Redesigning a minibinder for a bacterial MPN domain protein

The target was a bacterial MPN domain-containing protein: MLIISQQLLDEIFAYCHQGYPHEACGFVLGSVKEGRRCAQVIRNCSNIQNKLHAQDPKRYTRDAKTAYSIDPKEMQEAEELAKKKGHEILSIYHSHPEHGVYFSDEDKGMAAPWGEPLFPQLSYIVVSVYNGRVKEASEFLWNSDQKNFIEKKIL

The starting design was a 68-residue minibinder: NIVMELREELKELMKEMSGLSPRVIYAKVQHNHPEIIEKLGGKYTNKEFDRTLYNVIKELIEERKRAQ

Folding the sequences together gives this model.
Amino acid sequence: MLIISQQLLDEIFAYCHQGYPHEACGFVLGSVKEGRRCAQVIRNCSNIQNKLHAQDPKRYTRDAKTAYSIDPKEMQEAEELAKKKGHEILSIYHSHPEHGVYFSDEDKGMAAPWGEPLFPQLSYIVVSVYNGRVKEASEFLWNSDQKNFIEKKIL
Amino acid sequence: NIVMELREELKELMKEMSGLSPRVIYAKVQHNHPEIIEKLGGKYTNKEFDRTLYNVIKELIEERKRAQ
């Protein structure tokens, strides 16, 4: 389970609020100490889903109200920042405007496309936002015994 | 064979991606290089292609390290 301060959570929630009604996204950077995943930096990212949808609607069928895509340049910048600080990327967060906290079959398919996680140390934080207000948040982390993501409530 | 063609396409593309992680390279190919996806992978919902793409990227990074 991610160890994250209220200050960092507030940064995530503020950005999710700012992005409403579009999905917001970004990275949580930090360190692993004796198996404990300690968040230290939030790196907010642009959601380029509307651009991808406009350019290739057959491949990117959803717009930014119901999907997100992180610009690879911003992913690179987040990894460079993590390296500079002696951190690693611990989690990706994204918001669900007007929907609850859940890790959909599509989210699972992207995260574990062949029944194994593409990025096994990465967790996913989902933030539910109704009427521009954060309602719920959970962390989803791969459990190899269950071959599924396990929800741990944050809010 | 699709693995060999993918390796050839990625070797050329990755010449300009020195020092990037497998995760960043994977994202760049998926979002910025649809021509590779269309040529070699078919539809983007093919999970086995995605696994192969990621594994080939990792292999090429390791080969680059050994060649130094």
């Amino acid at each position: 389970m991610l160890i994250i301060s209220q200050q960092l959570l507030d940064e995530i929630f503020a950005y999710c609020h700012q992005g409403y009604p579009h999905e917001a996204c970004g990275f949580v950077l930090g360190s692993v100490k004796e198996g404990r995943r300690c968040a230290q930096v939030i790196r907010n990212c642009s959601n380029i889903q509307n651009k991808l949808h406009a350019q290739d609607p057959k491949r990117y069928t959803r717009d930014a109200k119901t999907a997100y895509s992180i610009d690879p340049k911003e992913m690179q910048e987040a990894e460079e920042l993590a390296k500079k600080k002696g951190h690693e990327i611990l989690s990706i967060y994204h918001s669900h405007p007007e929907h609850g906290v859940y890790f959909s079959d599509e989210d699972k398919g992207m995260a574990a496309p062949w029944g194994e996680p593409l990025f096994p140390q990465l967790s996913y934080i989902v933030v539910s936002v109704y009427n521009g207000r954060v309602k719920e948040a959970s962390e989803f982390l791969w459990n190899s015994d269950q071959k599924n993501f396990i929800e741990k409530k944050i809010l | 064979n699709i693995v060999m063609e993918l390796r050839e396409e990625l070797k050329e593309l990755m010449k300009e991606m020195s020092g990037l992680s497998p995760r960043v390279i994977y994202a760049k190919v998926q979002h910025n290089h649809p021509e590779i996806i269309e040529k070699l992978g078919g539809k983007y919902t093919n999970k086995e292609f995605d696994r192969t793409l990621y594994n080939v990227i990792k292999e090429l990074i390791e080969e680059r390290k050994r060649a130094q």

All structures and changes in binding described here came from computation, not from experiment.

Trial 1 made L20N+V24I+Y54F in the starting design, the first reference. The binder's loop residue Leu20 had rested on target Gln76, Val24 in helix 2 on target Met75, Gln76 and Glu79, and Tyr54 in helix 3 on target Leu118 and Phe119. The mutations were predicted to weaken binding greatly. Ile24 kept the same partners, but Asn20 only grazed Gln76, and Phe54 traded Phe119 for target Trp114. Poorer packing at the loop or the missing tyrosine hydroxyl may have contributed.

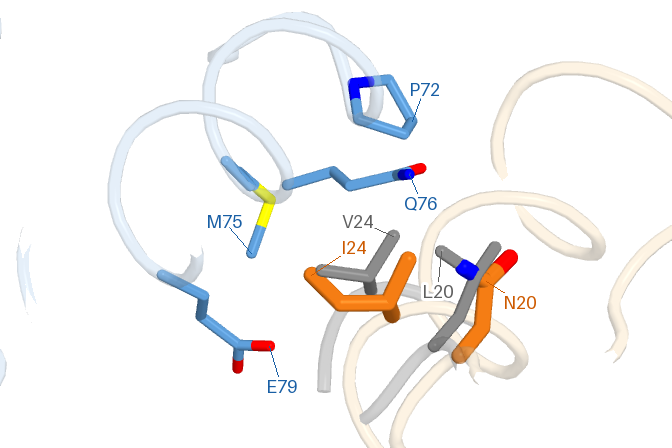
V24I and L20N beside target Met75, Gln76 and Glu79, with old side chains in gray, new ones in orange and target residues in blue. Throughout, dashed lines are the polar contacts of just the one model drawn; a bond that most other predictions lack is treated as absent in the text.

Trial 2 was V24M+Y26F+Y44Q. In the binder, Val24 had sat against target Met75, Gln76 and Glu79, and Tyr26 against target Leu118, while loop residue Tyr44 had no regular partner. Predicted binding weakened sharply. The binder could not be placed reliably, so the idea that a long methionine crowded the target helix remained a guess.

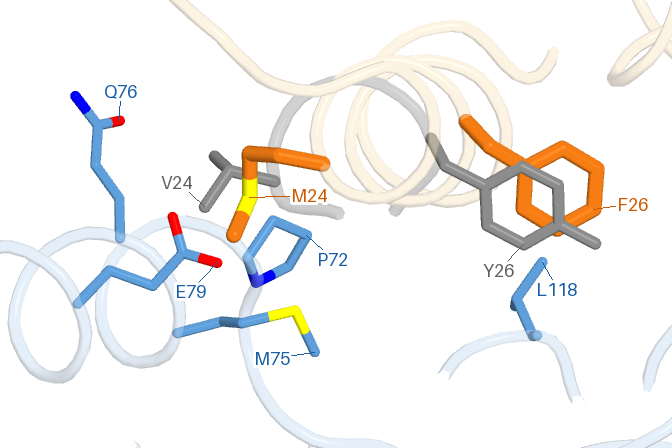
V24M and Y26F with target Met75, Gln76, Glu79 and Leu118.

Trial 3 combined S21N+R23H+K28D. Binder Ser21 had hydrogen-bonded to target Glu79, and Arg23 had formed a salt bridge with that glutamate while lying on target Met75 and Phe119. Binder Lys28 had touched target Pro72. Binding was predicted to be far weaker. Asn21 kept the hydrogen bond and Asp28 still met Pro72, but His23 reached only Phe119. Giving up both the salt bridge and the Met75 packing probably hurt.

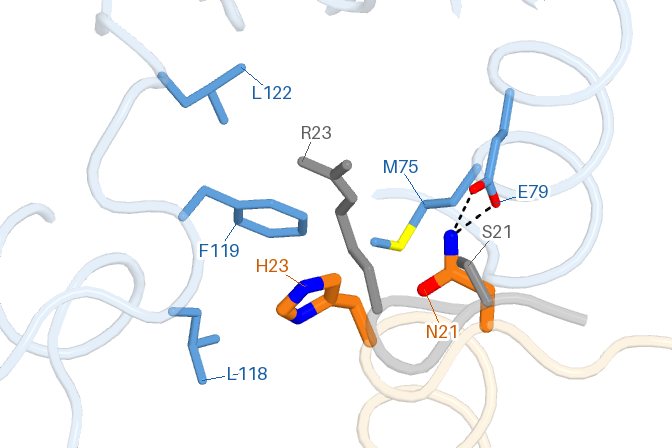
R23H and S21N near target Met75, Glu79 and Phe119.

In trial 4, K28S+R51V+Y54L shortened binder Lys28, which had touched target Pro72, along with Arg51 and Tyr54, which between them had covered target Trp114, Leu118 and Phe119. The prediction was a large weakening of binding. No dependable complex emerged to explain it, although the smaller side chains on helix 3 may have fallen short of the target's hydrophobic loop.

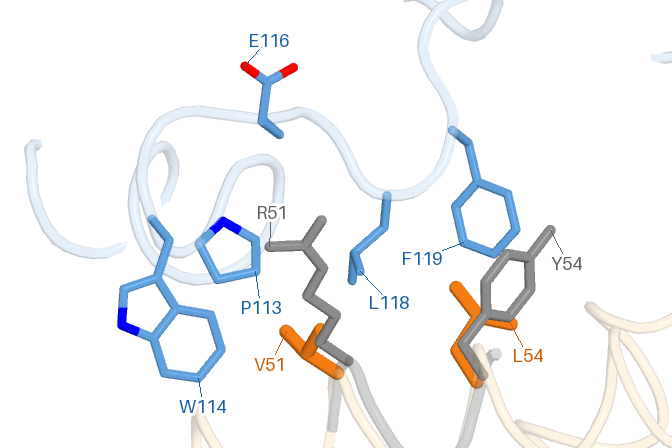
Y54L and R51V with target Trp114, Leu118 and Phe119.

Trial 5 changed one residue, E9Y, in binder helix 1, where Glu9 had made no lasting contact with the target. It was predicted to strengthen binding, and this design became the reference. Tyr9 also stayed off the target. Elsewhere, binder His33 settled on target Arg59, binder Asp50 formed a salt bridge with it, and Tyr54 reached target Pro113, while binder Gln30 and His31 lost hydrogen bonds. The effect was presumably indirect, and the contacts did not reveal its cause.

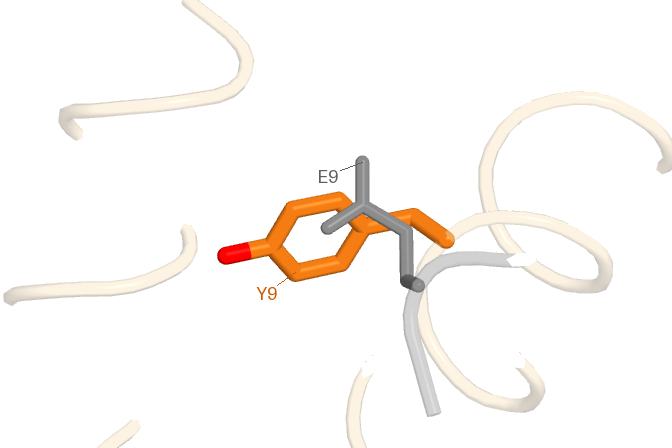
E9Y on the binder, with no target residue near enough to draw.

Trial 6 tested L20E+R23E+K28H. Binder Leu20 had leaned on target Gln76 and Lys28 on target Pro72, while Arg23 had spanned target Met75, Phe119 and Glu79. This set was predicted to weaken binding severely. Glu20 hydrogen-bonded to Gln76, but His28 hardly reached Pro72, and Glu23 left Met75 and brought a negative charge close to Glu79. Turning an attraction into a repulsion was a likely cost.

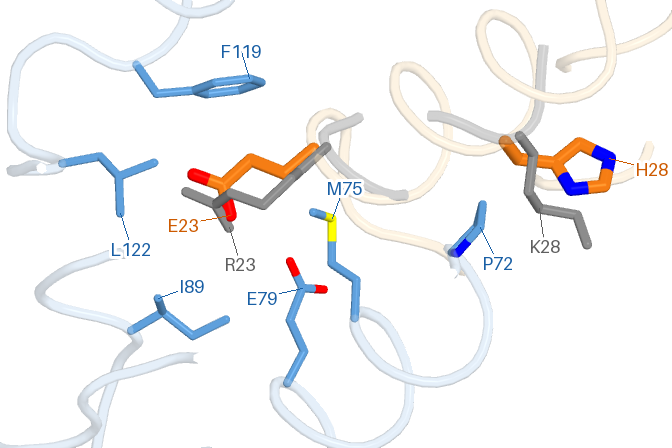
R23E and K28H near target Pro72, Met75, Glu79 and Phe119.

Trial 7 introduced R23L+L40F+R51K. Binder Arg23 had paired with target Glu79 and lain across Met75 and Phe119, binder Arg51 had rested on target Trp114, and binder Leu40 had no steady partner. Modelled binding became much weaker. Leu23 kept the hydrophobic contacts without the salt bridge, Lys51 stayed on Trp114, and Phe40 remained unengaged. Binder His33 and Asp50 lost their hold on target Arg59, which may have mattered, but no single mutation could be blamed.

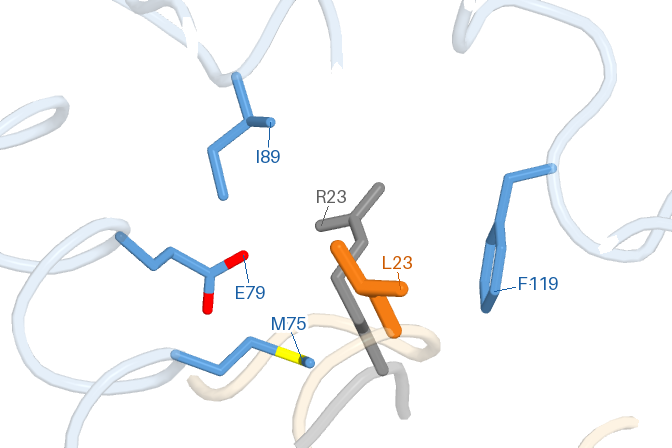
R23L among target Met75, Glu79, Ile89 and Phe119.

Trial 8 placed N46Y+K47I+R51L in binder helix 3. Asn46 had brushed target Arg59, Lys47 had brushed target Trp114, and Arg51 had packed against that tryptophan. Binding was predicted to weaken drastically, and the binder's position was too uncertain to read contacts from. Arginine's flat, charged tip suits an aromatic ring, so leucine may have been a poor substitute.

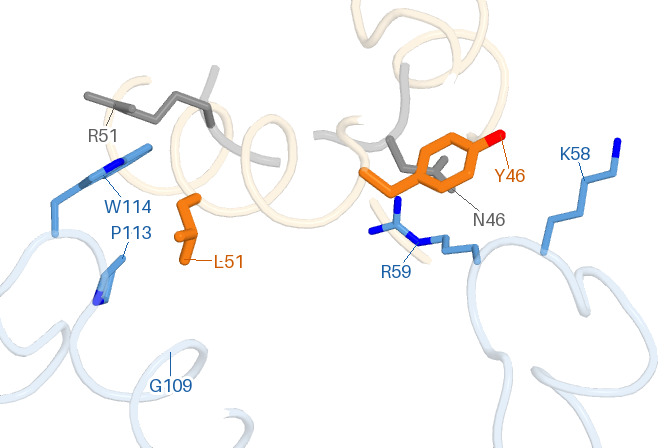
R51L and N46Y with target Arg59, Pro113 and Trp114.

Trial 9 was Y26H+A27V+K58A. Binder Tyr26 and Lys58 had both touched target Leu118, with the lysine also salt-bridged to target Glu116. Binder Ala27 had nestled against target Pro72 and Met75. A steep drop in predicted binding followed. The binder shifted: His26 stayed on Leu118, Val27 held only Met75, and Ala58 lost touch with the target. Valine may have been too bulky for its site, and alanine could replace neither lysine's reach nor its charge.

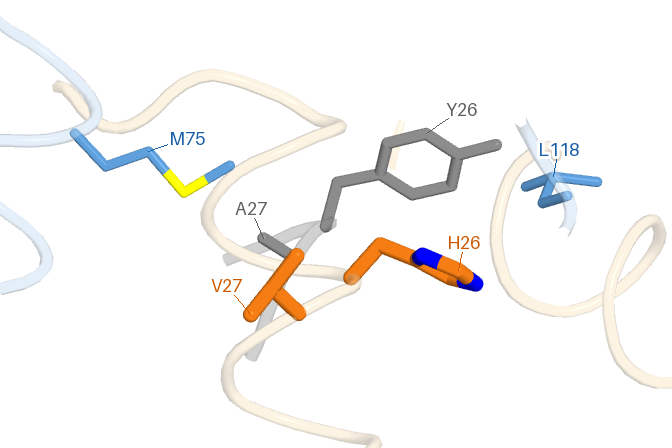
A27V and Y26H near target Met75 and Leu118, with the old binder overlaid on the new pose.

Trial 10 brought together S21G+R23L+H33Y. Binder Ser21 and Arg23 had both engaged target Glu79, the arginine also covering target Met75 and Phe119, and binder His33 had lain against target Arg59. The combination was predicted to strengthen binding and became the reference, with E9Y retained. Gly21 bonded to Glu79 through its backbone, Leu23 covered Met75 and Phe119, and Tyr33 lay on Arg59. Binder Lys28 gained a hydrogen bond to target Gln76. Leucine plausibly suited this greasy patch, though its presence in trial 7 suggested that the accompanying mutations mattered.

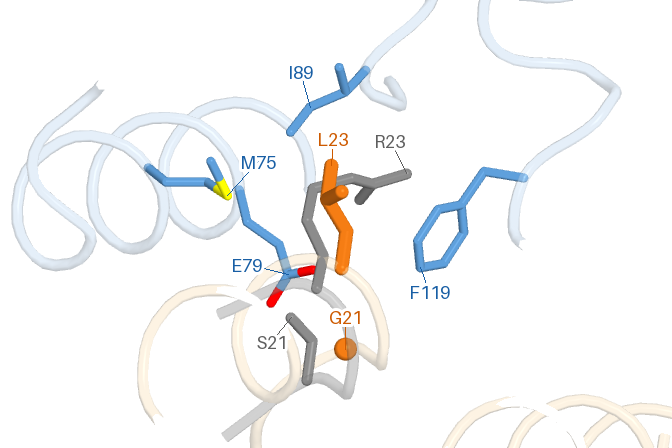
R23L and S21G beside target Met75, Glu79 and Phe119.

Trial 11 made M4E+P34K+K47E. Binder Met4 in helix 1 and Pro34 in helix 2 had lacked stable target contacts, whereas Lys47 now lay on target Trp114. Predicted binding strengthened, and all three mutations joined the reference. Lys34 formed a salt bridge with target Asp56, to which binder Tyr33 added a hydrogen bond. Glu4 stayed clear of the target and Glu47 only skimmed Trp114, so the bonds to Asp56 were the likeliest explanation, although P34K was not tested alone.

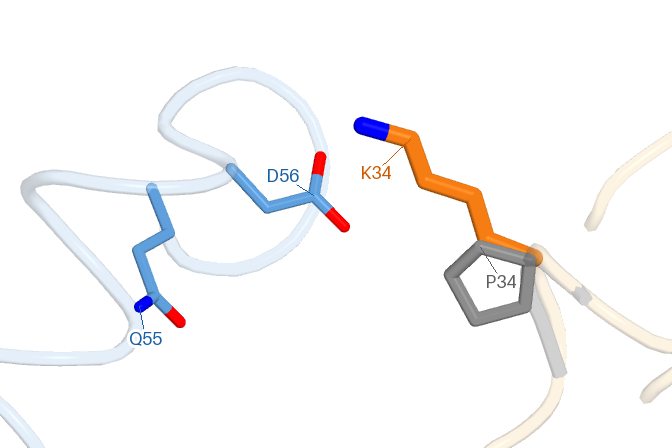
P34K beside target Gln55 and Asp56.

Trial 12 tried L23I, at the binder leucine lying on target Met75 and Phe119. Predicted binding was essentially unchanged, and the reference kept leucine. Ile23 held Phe119 but not Met75, while binder Tyr26 picked up Phe119. The two similarly sized side chains seemed to allow equally useful packing.

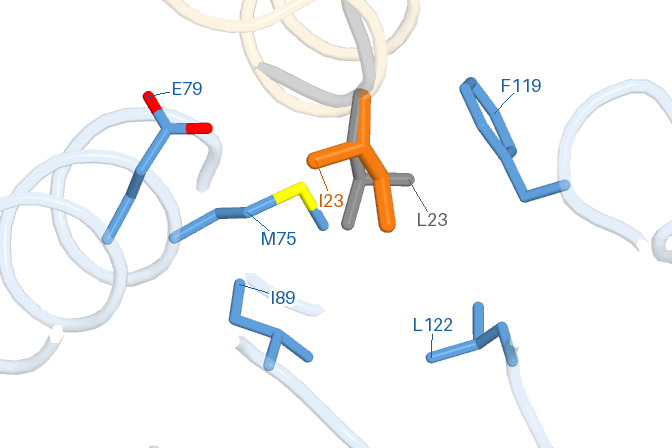
L23I among target Met75, Ile89, Phe119 and Leu122.

Trial 13 applied H31L+Y33E+I57F. Binder His31 had touched target Pro72, Tyr33 had engaged target Asp56 and Arg59, and Ile57 in helix 3 had met target Leu118. These mutations were predicted to weaken binding substantially. Yet Leu31 added target Leu52, Phe57 added target Phe119, and Glu33 formed a salt bridge with Arg59. The bonds from binder positions 33 and 34 to Asp56 vanished, as did binder Lys28's grip on target Gln76, and those losses may have outweighed the gains.

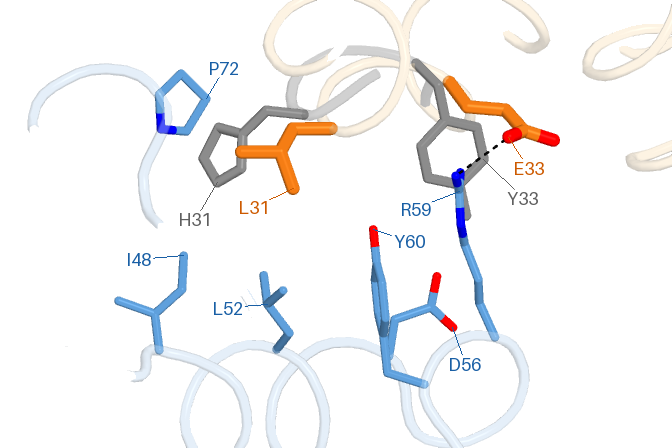
H31L and Y33E near target Leu52, Asp56, Arg59 and Pro72.

Trial 14 was H31F+N32A+D50N. Binder His31 had sat on target Pro72, Asn32 had no consistent partner, and Asp50 had paired with target Arg59. Binding came out far weaker in the prediction. The binder moved, with Phe31 against Arg59, Ala32 just reaching it and Asn50 on target Trp114, while binder Ala27 came off Pro72. The larger ring, the lost salt bridge or both could have unseated helix 2.

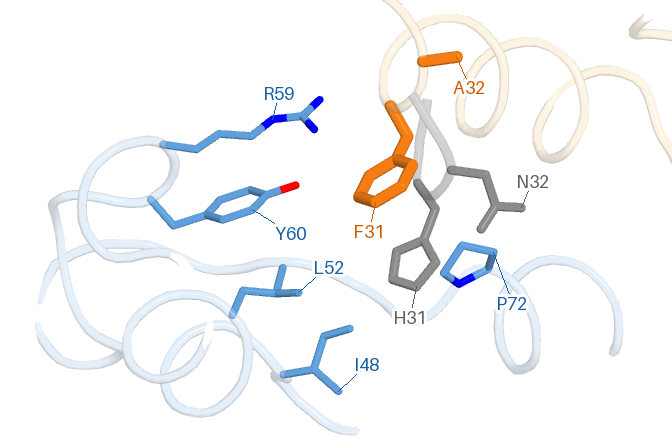
H31F and N32A with target Arg59, Tyr60 and Pro72.

Trial 15 involved L20V+Y26I+K58W. Binder Leu20 had contacted target Gln76, Tyr26 target Leu118, and Lys58 both Leu118 and target Glu116. The trio was predicted to weaken binding. Val20 made only glancing contacts, Ile26 switched to target Phe119, and Trp58 lay over Glu116 and Leu118 without a salt bridge. Extra bulk apparently did not make up for the lost charge pair and looser loop packing.

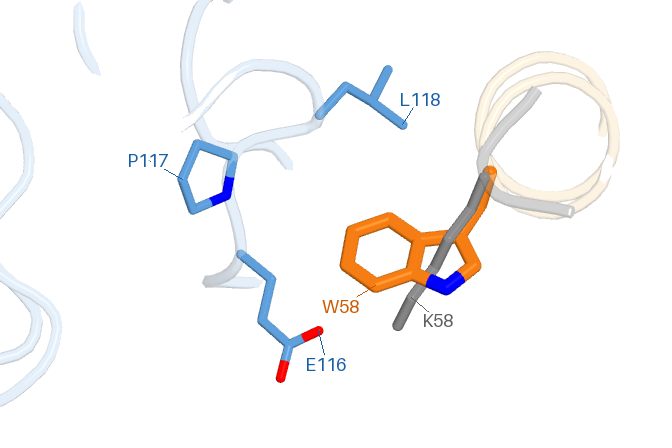
K58W beside target Glu116, Pro117 and Leu118.

Trial 16 made R7K+G19H+K28F. Binder Arg7 had been off the interface, Gly19 had grazed target Lys83, and Lys28 had lain along target Pro72 and Gln76, hydrogen-bonding to the latter. Binding was predicted to stay about the same, so the reference stood. Lys7 and His19 found nothing new, while Phe28 spread across target Pro72, Lys73 and Gln76. Broader packing perhaps offset the loss of the hydrogen bond and of binder Lys34's salt bridge to target Asp56.

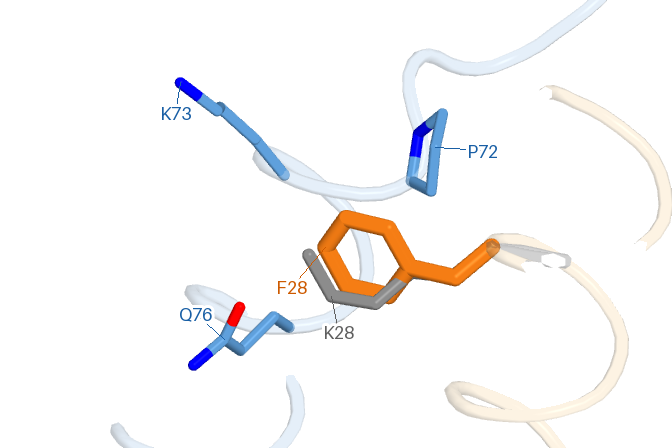
K28F against target Pro72, Lys73 and Gln76.

Trial 17 combined L20D+P22M+Y54I. Binder Leu20 had touched target Gln76 and Pro22 target Phe119. Binder Tyr54 had covered target Pro113, Trp114 and Leu118 and hydrogen-bonded to the backbone of target Glu116. The prediction was weaker binding. Met22 and Ile54 preserved the packing, but that hydrogen bond was gone. Asp20 bonded to Gln76 but sat near the like charge of target Glu79. Either the repulsion or the missing hydroxyl could have been responsible.

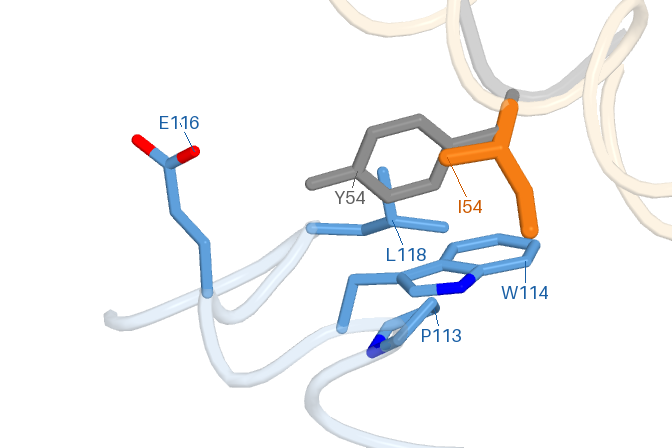
Y54I with target Pro113, Trp114, Glu116 and Leu118.

The best design overall came from trial 11 and carried M4E+E9Y+S21G+R23L+H33Y+P34K+K47E. It was predicted to bind far more strongly than the start, with a confidently modelled interface.

Its sequence was: NIVEELREYLKELMKEMSGLGPLVIYAKVQHNYKEIIEKLGGKYTNEEFDRTLYNVIKELIEERKRAQ

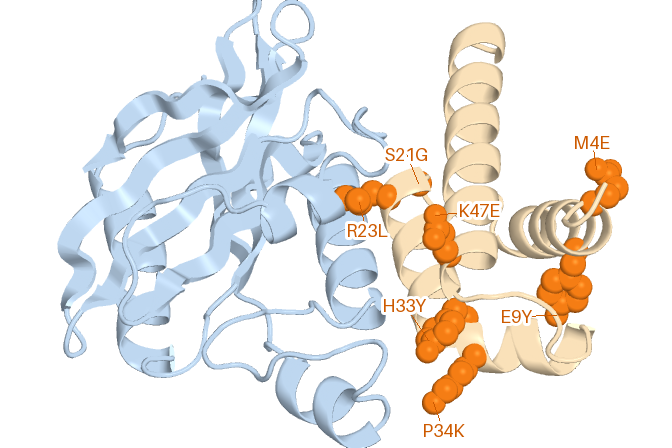
The final complex, with the target in pale blue, the binder in pale orange and side chains that differ from the start as orange spheres.

The predictions favored a hydrophobic center on binder helix 2, facing target Pro72, Met75 and Phe119: leucine or isoleucine at 23, valine at 24 and a small alanine at 27. Binder position 28 accepted lysine or phenylalanine, while Leu20 packed against target Gln76 and the Gly21 backbone bonded to target Glu79. The target loop from Pro113 to Phe119 was covered by binder Tyr26, Arg51, Tyr54, Ile57 and Ile61. Around the edges, the favored design matched charges, with binder Lys34 opposite target Asp56, Asp50 opposite target Arg59 and Lys58 opposite target Glu116, and binder Tyr33 spanning Asp56 and Arg59.

The predictions disfavored designs with acidic residues at binder positions 20 or 23, near target Glu79, and every design that replaced binder Leu20, Val24, Tyr26, Ala27, His31, Asp50, Arg51, Tyr54 or Lys58. Those mutations always came in groups, so each position is a place for caution rather than a proven requirement.